# Tuning a minibinder against a nuclear transport factor 2 family protein

The starting design was a 74-residue minibinder that laid its first helix along a helical face of the target and set a loop against the edge of a neighboring strand. The target was a nuclear transport factor 2 family protein from Bacteroidota, possibly a single domain of it.

Target sequence: METTKTTESIAELTRKGTCIEFFSAYQDLDTERMINLATPEATVSFQPLGEGGKGLFREFGKAVWGLLMDCFPDIDNTVDSMYSEDDTVTCKVAIFGTQEKEFMGLPSKGLKFNSDHIFVFRFDENDKITDVSINWNHENFVAQLTGA

Starting binder sequence: ETELERVKKRNQEDARRVLDRWLEKRLESQKDKYSEEQLERYRKKAEEKIEKLVEDAGDGGPVSLSLRGVLLEN

Structure prediction before any mutation:
């Protein structure tokens, strides 16, 4: 079998790098660094939350990530894969942490979660984030935090 | 070409920061379960894997290493 070299463009590498920086900022609990990677009009969709999970990246996204950081102060991640196509990068990311405060109606039992997420980042021609769509198994997430 | 080198280095630096932070948190969480000698051996093994991942991140590879329990559960 012949080994095929990666031939990603500078733009594709830059976009993957932006995704790494986003998750690095998330690891550092630094929501300002996270939102600064996006345009002012960028949008976010937390898909399992439906219409209530959509909003501006710099306002709604920042608020959701800030709440997660407050309720799970040890929250962390690993970026398990990144796939670039057209103007998107799809990231498979494990996010995990320990609940220390009530989160979205779930009382804290001090339990841990580890949940696989798919992040689809969309970029403009300046390699800034214009949209992020995030999906995970919400039932599994809730089950982990409730002991079910 | 110089732009390419800058992008590769930026991606490698970011990958290293993420992976180093993960390793430090993991080792700290395990310090009461293992001796300093055991933790140092696991650190060295993890750092070797991290070096490869950092190198590959410069070529568009994933930043993917499951260190959550594998390195310290044996």
């Amino acid at each position: 079998m012949e080994t095929t070299k990666t031939t990603e463009s500078i733009a594709e590498l830059t976009r993957k790098g932006t995704c790494i920086e986003f998750f690095s900022a998330y690891q550092d609990l630094d929501t300002e660094r996270m939102i600064n990677l996006a345009t002012p009009e960028a949008t976010v969709s937390f898909q399992p939350l439906g219409e209530g999970g959509k909003g501006l990246f710099r306002e709604f996204g920042k608020a959701v990530w800030g709440l997660l950081m407050d309720c799970f102060p040890d929250i962390d991640n690993t970026v398990d894969s990144m796939y670039s196509e057209d103007d998107t990068v799809t990231c498979k990311v494990a996010i995990f942490g320990t609940q220390e405060k009530e989160f979205m109606g779930l009382p804290s039992k001090g339990l841990k979660f580890n949940s696989d997420h798919i992040f689809v980042f969309r970029f403009d021609e300046n390699d800034k984030i214009t949209d992020v769509s995030i999906n995970w198994n919400h039932e599994n997430f809730v089950a982990q935090l409730t002991g079910a | 070409e110089t732009e390419l080198e800058r992008v590769k280095k930026r991606n490698q630096e970011d990958a290293r920061r993420v992976l180093d932070r993960w390793l430090e948190k993991r080792l700290e969480s395990q310090k009461d379960k293992y001796s300093e000698e055991q933790l140092e051996r696991y650190r060295k093994k993890a750092e070797e894997k991290i070096e490869k991942l950092v190198e590959d991140a410069g070529d568009g590879g994933p930043v993917s290493l499951s260190l959550r329990g594998v390195l310290l559960e044996n």

At one end of the binder's first helix, Glu3, Leu4 and Val7 covered target Ile10 and Leu13. The middle crossed target Ile20, Glu21 and Ser24, and the far end reached target Asp28, Asp76 and Thr78. In the loop, binder Val63 and Ser64 made backbone hydrogen bonds with target Val79.

All structures and binding effects here were computed, so treat them as plausible guesses and not as measurements. Each round made one edit to the best design so far, called the reference.

## Round 1: binder position 3

The first edit was phenylalanine in place of Glu3, which rested against target Ile10. With this edit, the predicted affinity for the target fell sharply. The variant had no reliable pose, so its contacts could not explain why. One possibility is that glutamate, often favorable near a helix's amino terminus, suited this spot better than a greasy ring.

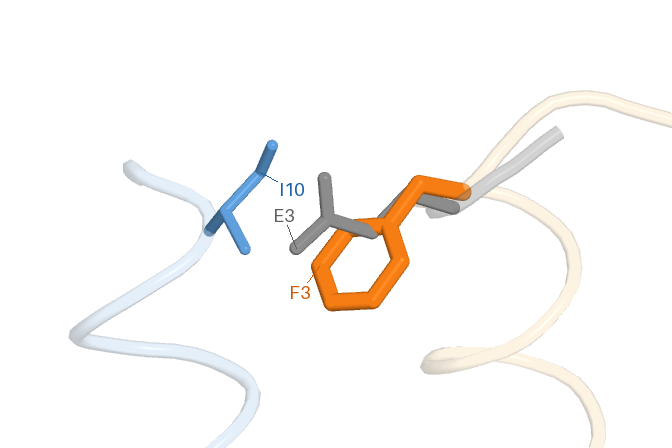
Phenylalanine in place of binder Glu3 near target Ile10, with the old side chain gray, the new one orange and the target's residues blue. Each close-up shows one of several predicted models, with close polar atoms joined by dashes; the text follows the consensus of the predictions, so the two can differ.

## Round 2: binder position 7

Next came phenylalanine in place of Val7, which sat against target Leu13. The predicted outcome was a strongly destabilized complex, and no dependable placement emerged. The ring was probably too large for the space between the helices.

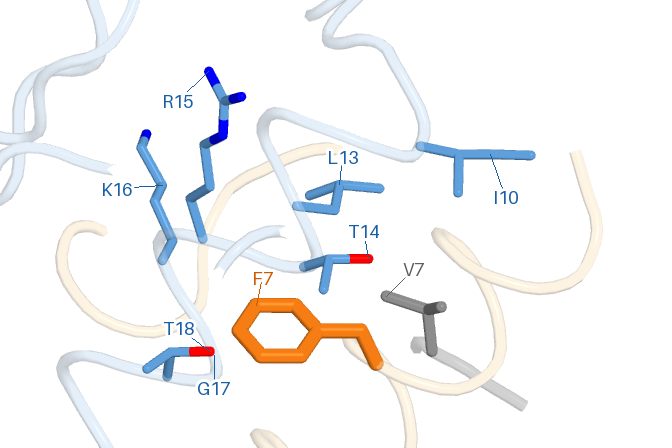
Phenylalanine in place of binder Val7, laid onto the earlier pose near target Ile10, Leu13, Thr14 and Gly17.

## Round 3: binder position 7

This round put glycine in place of Val7, at the same contact with target Leu13. Against the reference, predicted binding was much weaker, again with no trustworthy pose. Glycine removes side-chain packing and tends to loosen helices. Taken with round 2, this suggested a need for a compact hydrophobic residue.

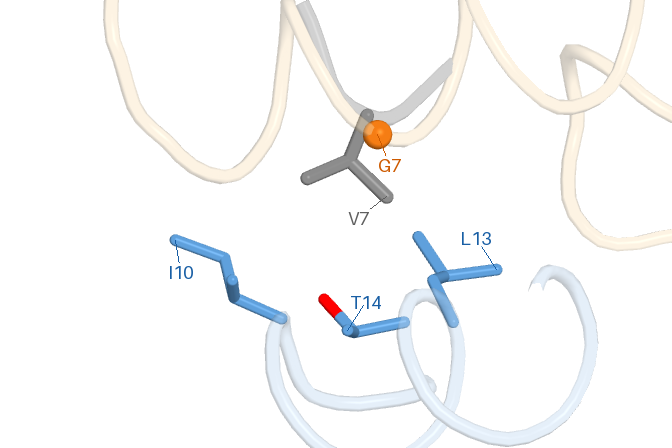
Glycine in place of binder Val7, laid onto the earlier pose near target Ile10, Leu13 and Thr14.

## Round 4: binder position 21

Binder Arg21 lay against target Gln27 and formed a salt bridge with target Asp28. What was modeled here was asparagine in place of Arg21, and it appeared to impair binding. The resulting pose was uncertain, but a short, neutral amide would presumably lack both the reach and the charge for that bridge.

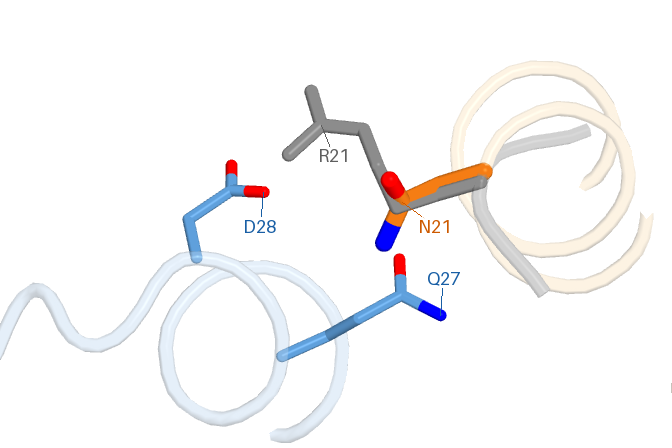
Asparagine in place of binder Arg21, overlaid on the earlier pose with target Gln27 and Asp28.

## Round 5: binder position 17

The edit was tryptophan in place of Arg17, which formed a salt bridge with target Glu21, hydrogen-bonded to target Ser24 and sat near the like charge of target Arg33. With tryptophan, the computed affinity dropped steeply, and the binder could not be placed reliably. Trading polar contacts for a rigid ring likely outweighed any relief from charge repulsion.

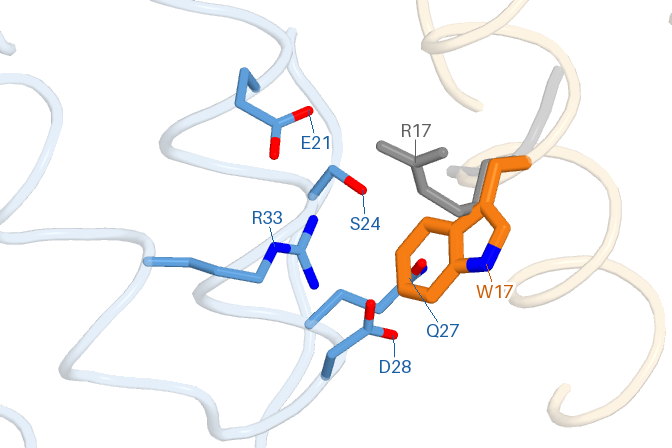
Tryptophan in place of binder Arg17, overlaid on the earlier pose near target Glu21, Ser24 and Arg33.

## Round 6: binder position 15

This round tried phenylalanine in place of Ala15, which only grazed target Ile20. The modeled outcome was a less stable complex. With no credible pose to inspect, crowding by the ring was only a guess at the cause. The starting design remained the reference.

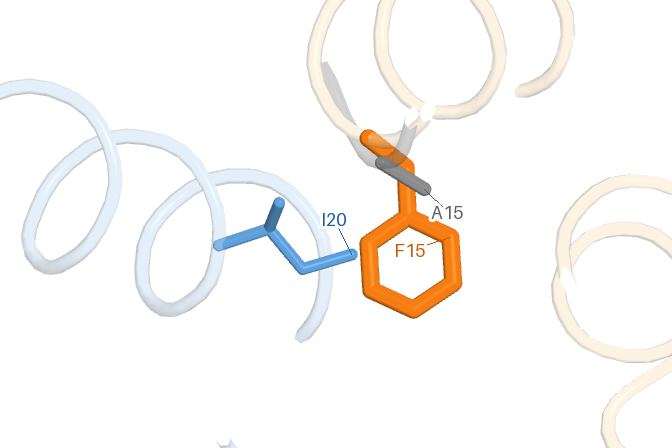
Phenylalanine in place of binder Ala15, laid onto the earlier pose beside target Ile20.

## Round 7: binder position 14

Next was isoleucine in place of Asp14, which lay against target Ile20 and near the like charge of target Glu21. Compared with the reference, predicted binding was much stronger, and the edit was carried forward.

Ile14 packed against both target residues, so the edit probably removed a repulsion while giving Ile20 a hydrophobic partner. Binder Arg10 left target Thr14 and Gly17 for a salt bridge with Glu21, and binder Val18 lost its backbone hydrogen bond to target Gln27. In the loop, the backbone of binder Gly61 now bonded to target Lys16, and that of binder Val63 paired with target Met82.

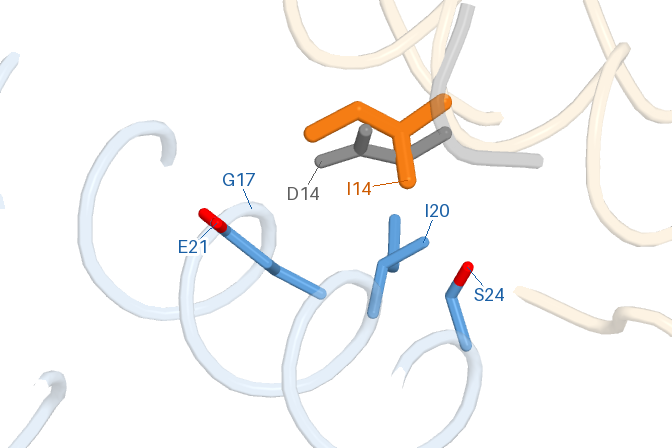
Isoleucine in place of binder Asp14, with target Gly17, Ile20, Glu21 and Ser24.

## Round 8: binder position 17

In the new reference, binder Arg17 hydrogen-bonded to target Ser24 and remained near target Arg33. Methionine in place of Arg17 was modeled, and it appeared to impair binding severely.

Methionine made no consistent target contact. Binder Ser64 gained a hydrogen bond to target Asp80, but the loop's new bonds to target Lys16 and Met82 disappeared. Since tryptophan had also fared poorly, this position seemed to prefer a long polar side chain, though the contacts did not fully explain so large a loss.

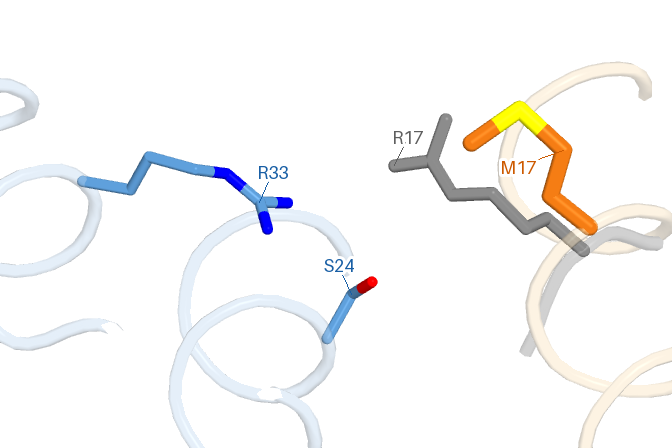
Methionine in place of binder Arg17, with target Ser24 and Arg33.

## Round 9: binder position 25

The edit was arginine in place of Lys25, the salt-bridge partner of target Asp76. With it, predicted affinity stayed about where it was, and lysine was retained. Arginine kept the bridge and added a hydrogen bond to the backbone of target Gln27, which suggested that the shared positive charge mattered more than the extra bond.

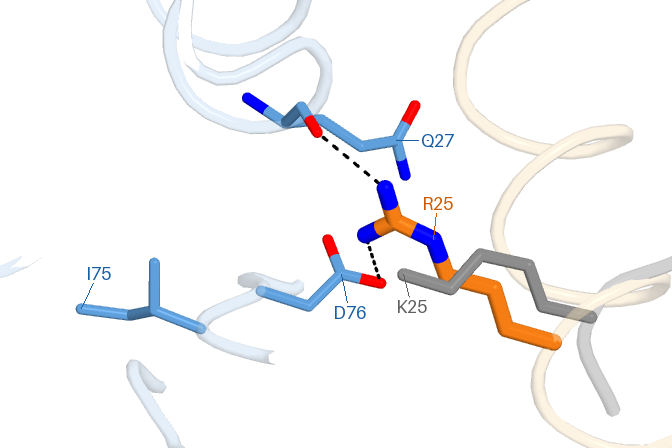
Arginine in place of binder Lys25, with target Gln27, Ile75 and Asp76.

## Round 10: binder position 65

This round put glycine in place of Leu65, a loop residue that packed against target Ile20 and Val79 and paired with the latter's backbone. The computed outcome was a destabilized complex.

Glycine only brushed target Val79 and Asp80. The loop's bonds to target Lys16 and Met82 went, as did the salt bridge from binder Arg10. Leucine's side chain had probably helped seat the loop along the strand.

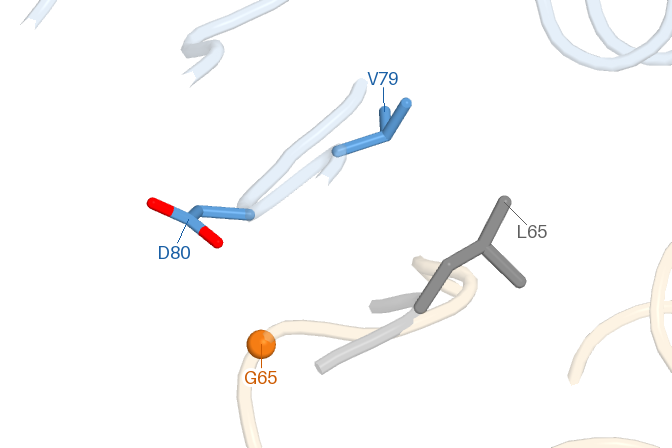
Glycine in place of binder Leu65 near target Val79 and Asp80, with the old binder laid onto the new pose.

## Round 11: binder position 61

Next came alanine in place of Gly61, whose backbone hydrogen-bonded to target Lys16. Against the reference, predicted binding was far weaker.

Alanine made only glancing contact with target Met82. Binder Val63 and Leu65 lost their backbone pairing with the strand, and Leu65 came off target Ile20. Glycine can adopt backbone angles that are costly for other residues, and the loop's shape may have depended on them.

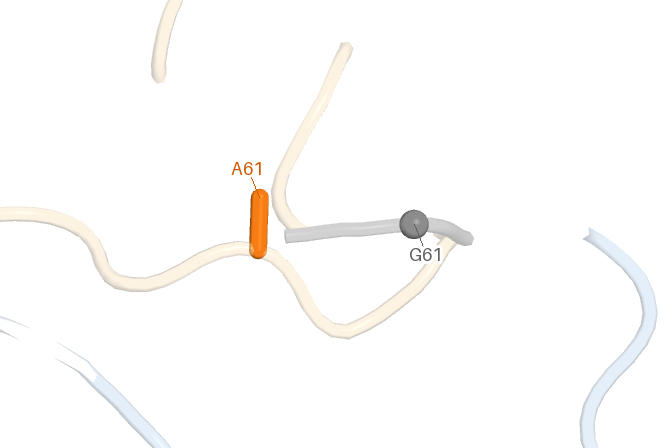
Alanine in place of binder Gly61, with the old binder laid onto the new pose and no target residue close enough to draw.

## Round 12: binder position 65

Binder Leu65 nestled against target Ile20 and Val79, with a backbone bond to the latter. What was modeled this time was phenylalanine in place of Leu65, and it appeared to impair binding.

The ring lay against target Asp80 instead, and binder Val63 switched its backbone pairing from target Met82 to Val79. As glycine had also lost ground, leucine's size and shape seemed the best fit of those tried.

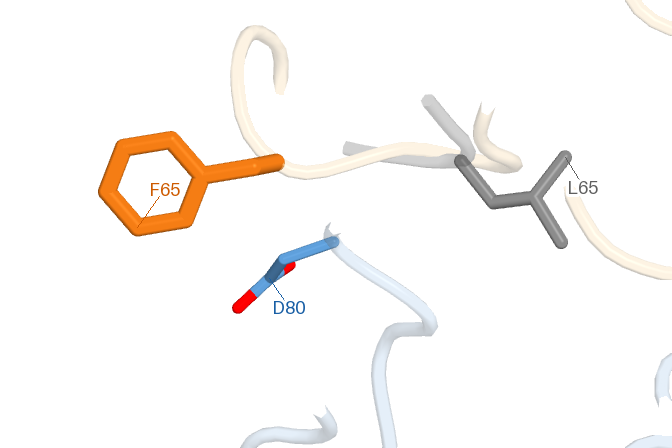
Phenylalanine in place of binder Leu65 beside target Asp80, with the old binder laid onto the new pose.

## Round 13: binder position 11

The edit was phenylalanine in place of Asn11, which hydrogen-bonded to the backbone of target Leu13. With it, predicted affinity fell a long way.

The ring touched target Leu13, Lys16, Gly17 and Ile20, while binder Val18 moved from target Ser24 to Ile20 and binder Arg10 lost its salt bridge. Broader packing apparently could not make up for a missing hydrogen bond and a disturbed fit between the helices.

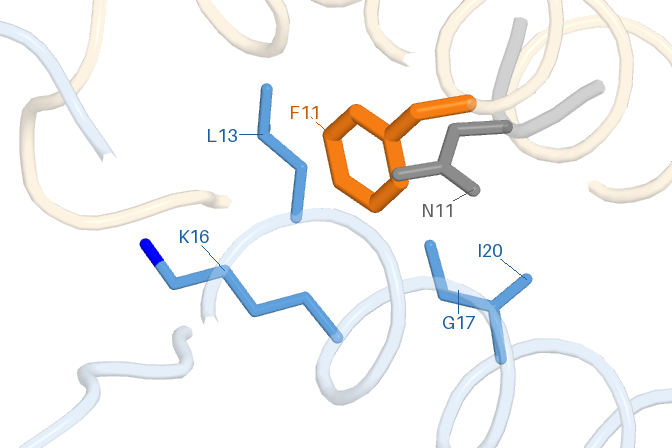
Phenylalanine in place of binder Asn11, with target Leu13, Lys16, Gly17 and Ile20.

## Round 14: binder position 49

This round tried valine in place of Lys49, a second-helix residue with no lasting target contact. The predicted outcome left the complex about as stable as before, and the reference stood.

Valine also stayed clear of the target. Even so, the loop exchanged bonds to target Lys16 and Met82 for others to Val79 and Asp80. Such shifts could evidently occur at little cost, which argued against blaming them alone for losses in other rounds.

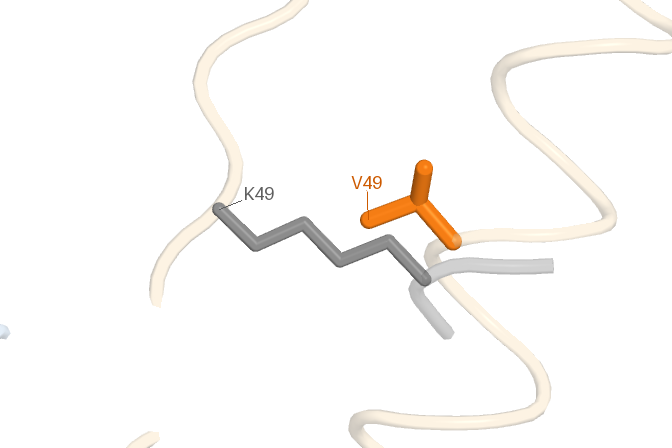
Valine in place of binder Lys49, with no target residue close enough to draw.

## Round 15: binder position 25

Next was glutamine in place of Lys25, which formed the salt bridge with target Asp76. Relative to the reference, computed binding was weaker. Glutamine hardly reached Asp76, binder Arg10 lost its bridge, and the loop's bonds shifted again. Because arginine had been tolerated, positive charge was the likely requirement here.

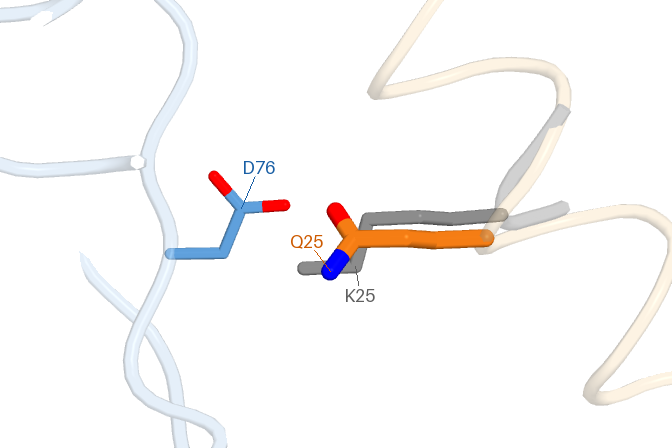
Glutamine in place of binder Lys25, beside target Asp76.

## Round 16: binder position 57

Binder Ala57, in the second helix, lightly touched target Leu13. Glutamate in place of Ala57 was modeled, and it appeared to weaken binding.

Glutamate grazed target Ile20, and binder Pro62 took over from Gly61 in bonding to target Lys16. A larger, charged side chain beside this hydrophobic patch may have been hard to accommodate.

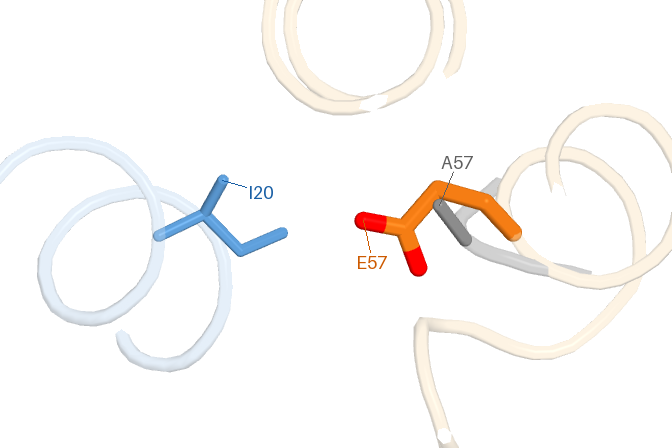
Glutamate in place of binder Ala57, beside target Ile20.

## Round 17: binder position 62

The edit was histidine in place of Pro62, which skimmed target Lys16 and Met82. With histidine, predicted affinity was essentially unchanged, so proline stayed.

Histidine made similarly faint contact with target Lys16, Asp80, Ser81 and Met82, suggesting that neither side chain contributed much. Binder Arg10 lost its bridge to target Glu21 without an evident penalty.

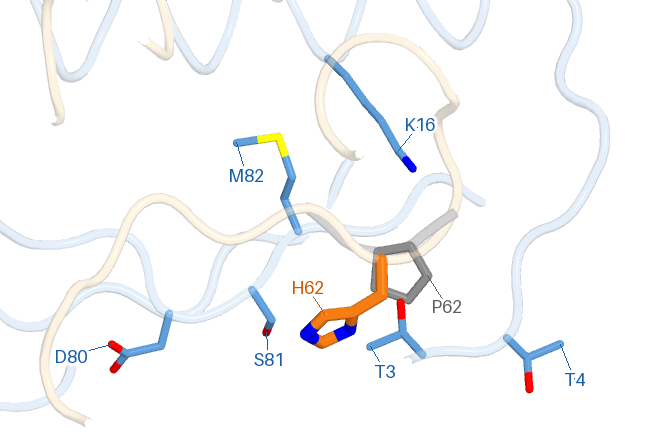
Histidine in place of binder Pro62, near target Lys16, Asp80, Ser81 and Met82.

## Round 18: binder position 59

This round put lysine in place of Asp59, a loop residue with no lasting target contact. The predicted outcome was a more stable complex, and this variant became the reference.

The backbone of Lys59 hydrogen-bonded to target Lys16. Binder Lys8 gained a salt bridge with target Glu8, and the backbone of binder Gly61 bonded to target Glu12. The new lysine formed no salt bridge itself, so the charge reversal may have helped indirectly, by letting the loop approach an acidic part of the target.

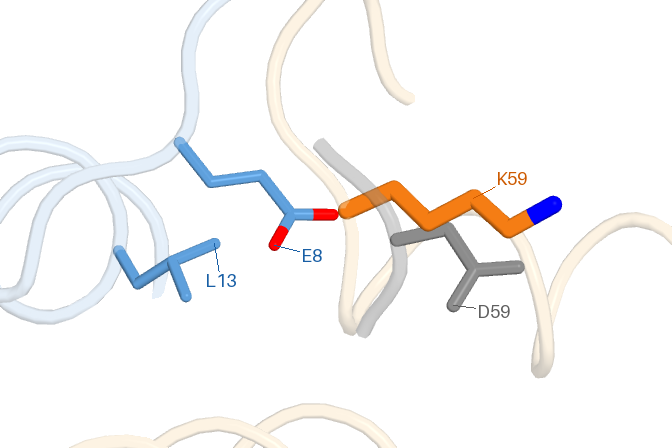
Lysine in place of binder Asp59, with target Glu8 and Leu13.

## Round 19: binder position 57

Glutamate in place of Ala57 was then tried on the updated reference, where alanine lightly touched target Leu13 and Ile20. Against that reference, predicted binding was much weaker.

Glutamate again only grazed Ile20. Binder Arg21 gained packing against target Gln27, but the new bonds to target Glu8 and Glu12 vanished. The poor fit inferred in round 16 may have cost more now that it also undid those contacts.

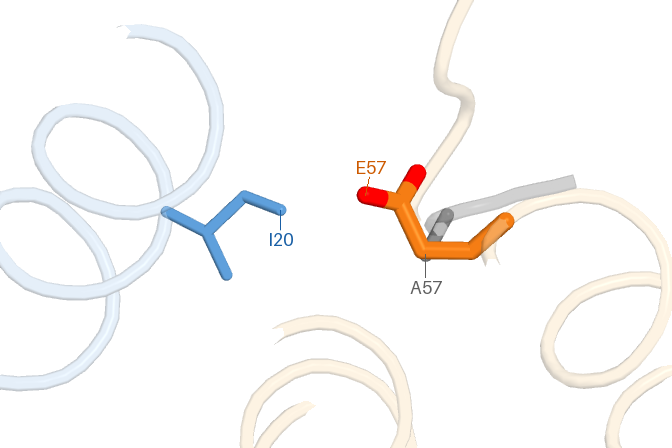
Glutamate in place of binder Ala57, shown with target Ile20.

## The best design and what this target wants

The best design carried isoleucine in place of Asp14 and lysine in place of Asp59. It was predicted to bind far better than the start, with a confidently modeled interface.

Final binder sequence: ETELERVKKRNQEIARRVLDRWLEKRLESQKDKYSEEQLERYRKKAEEKIEKLVEDAGKGGPVSLSLRGVLLEN

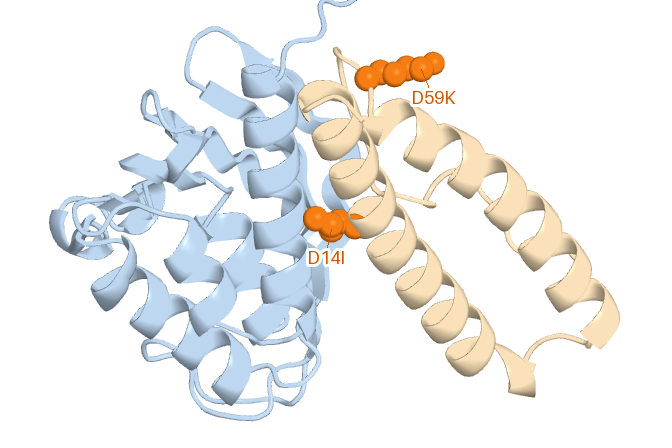
The whole final complex, with the target pale blue, the binder pale orange and the changed binder side chains, Ile14 and Lys59, as orange spheres.

Along the binder's first helix, the predictions favored hydrophobic side chains of moderate size, with Val7 on target Leu13 and Ile14 on target Ile20. Between them, they favored Asn11 bonding to the target's backbone. Farther along, they favored long, positive side chains at binder positions 21 and 25, facing target Asp28 and Asp76, with either lysine or arginine serving at 25. Binder Glu3 and Arg17 were also preferred over their replacements, for less clear reasons. Binder Leu4 and Trp22 packed against target Ile10 and Thr78 but were never varied.

In the binder's loop, the predictions favored lysine over aspartate at 59, glycine at 61 and leucine at 65, with Val63 and Leu65 pairing along the backbone of target Met82 and Val79. Binder Arg68, also untested, formed salt bridges with target Asp80 and Asp116. Binder positions 49 and 62 tolerated the edits tried.

The predictions argued against an acid at binder position 14 or 57, glycine at 7 or 65, and loss of positive charge at 17, 21 or 25. They also disfavored aromatic bulk at binder positions 3, 7, 11, 15, 17 and 65, even where the ring touched more of the target.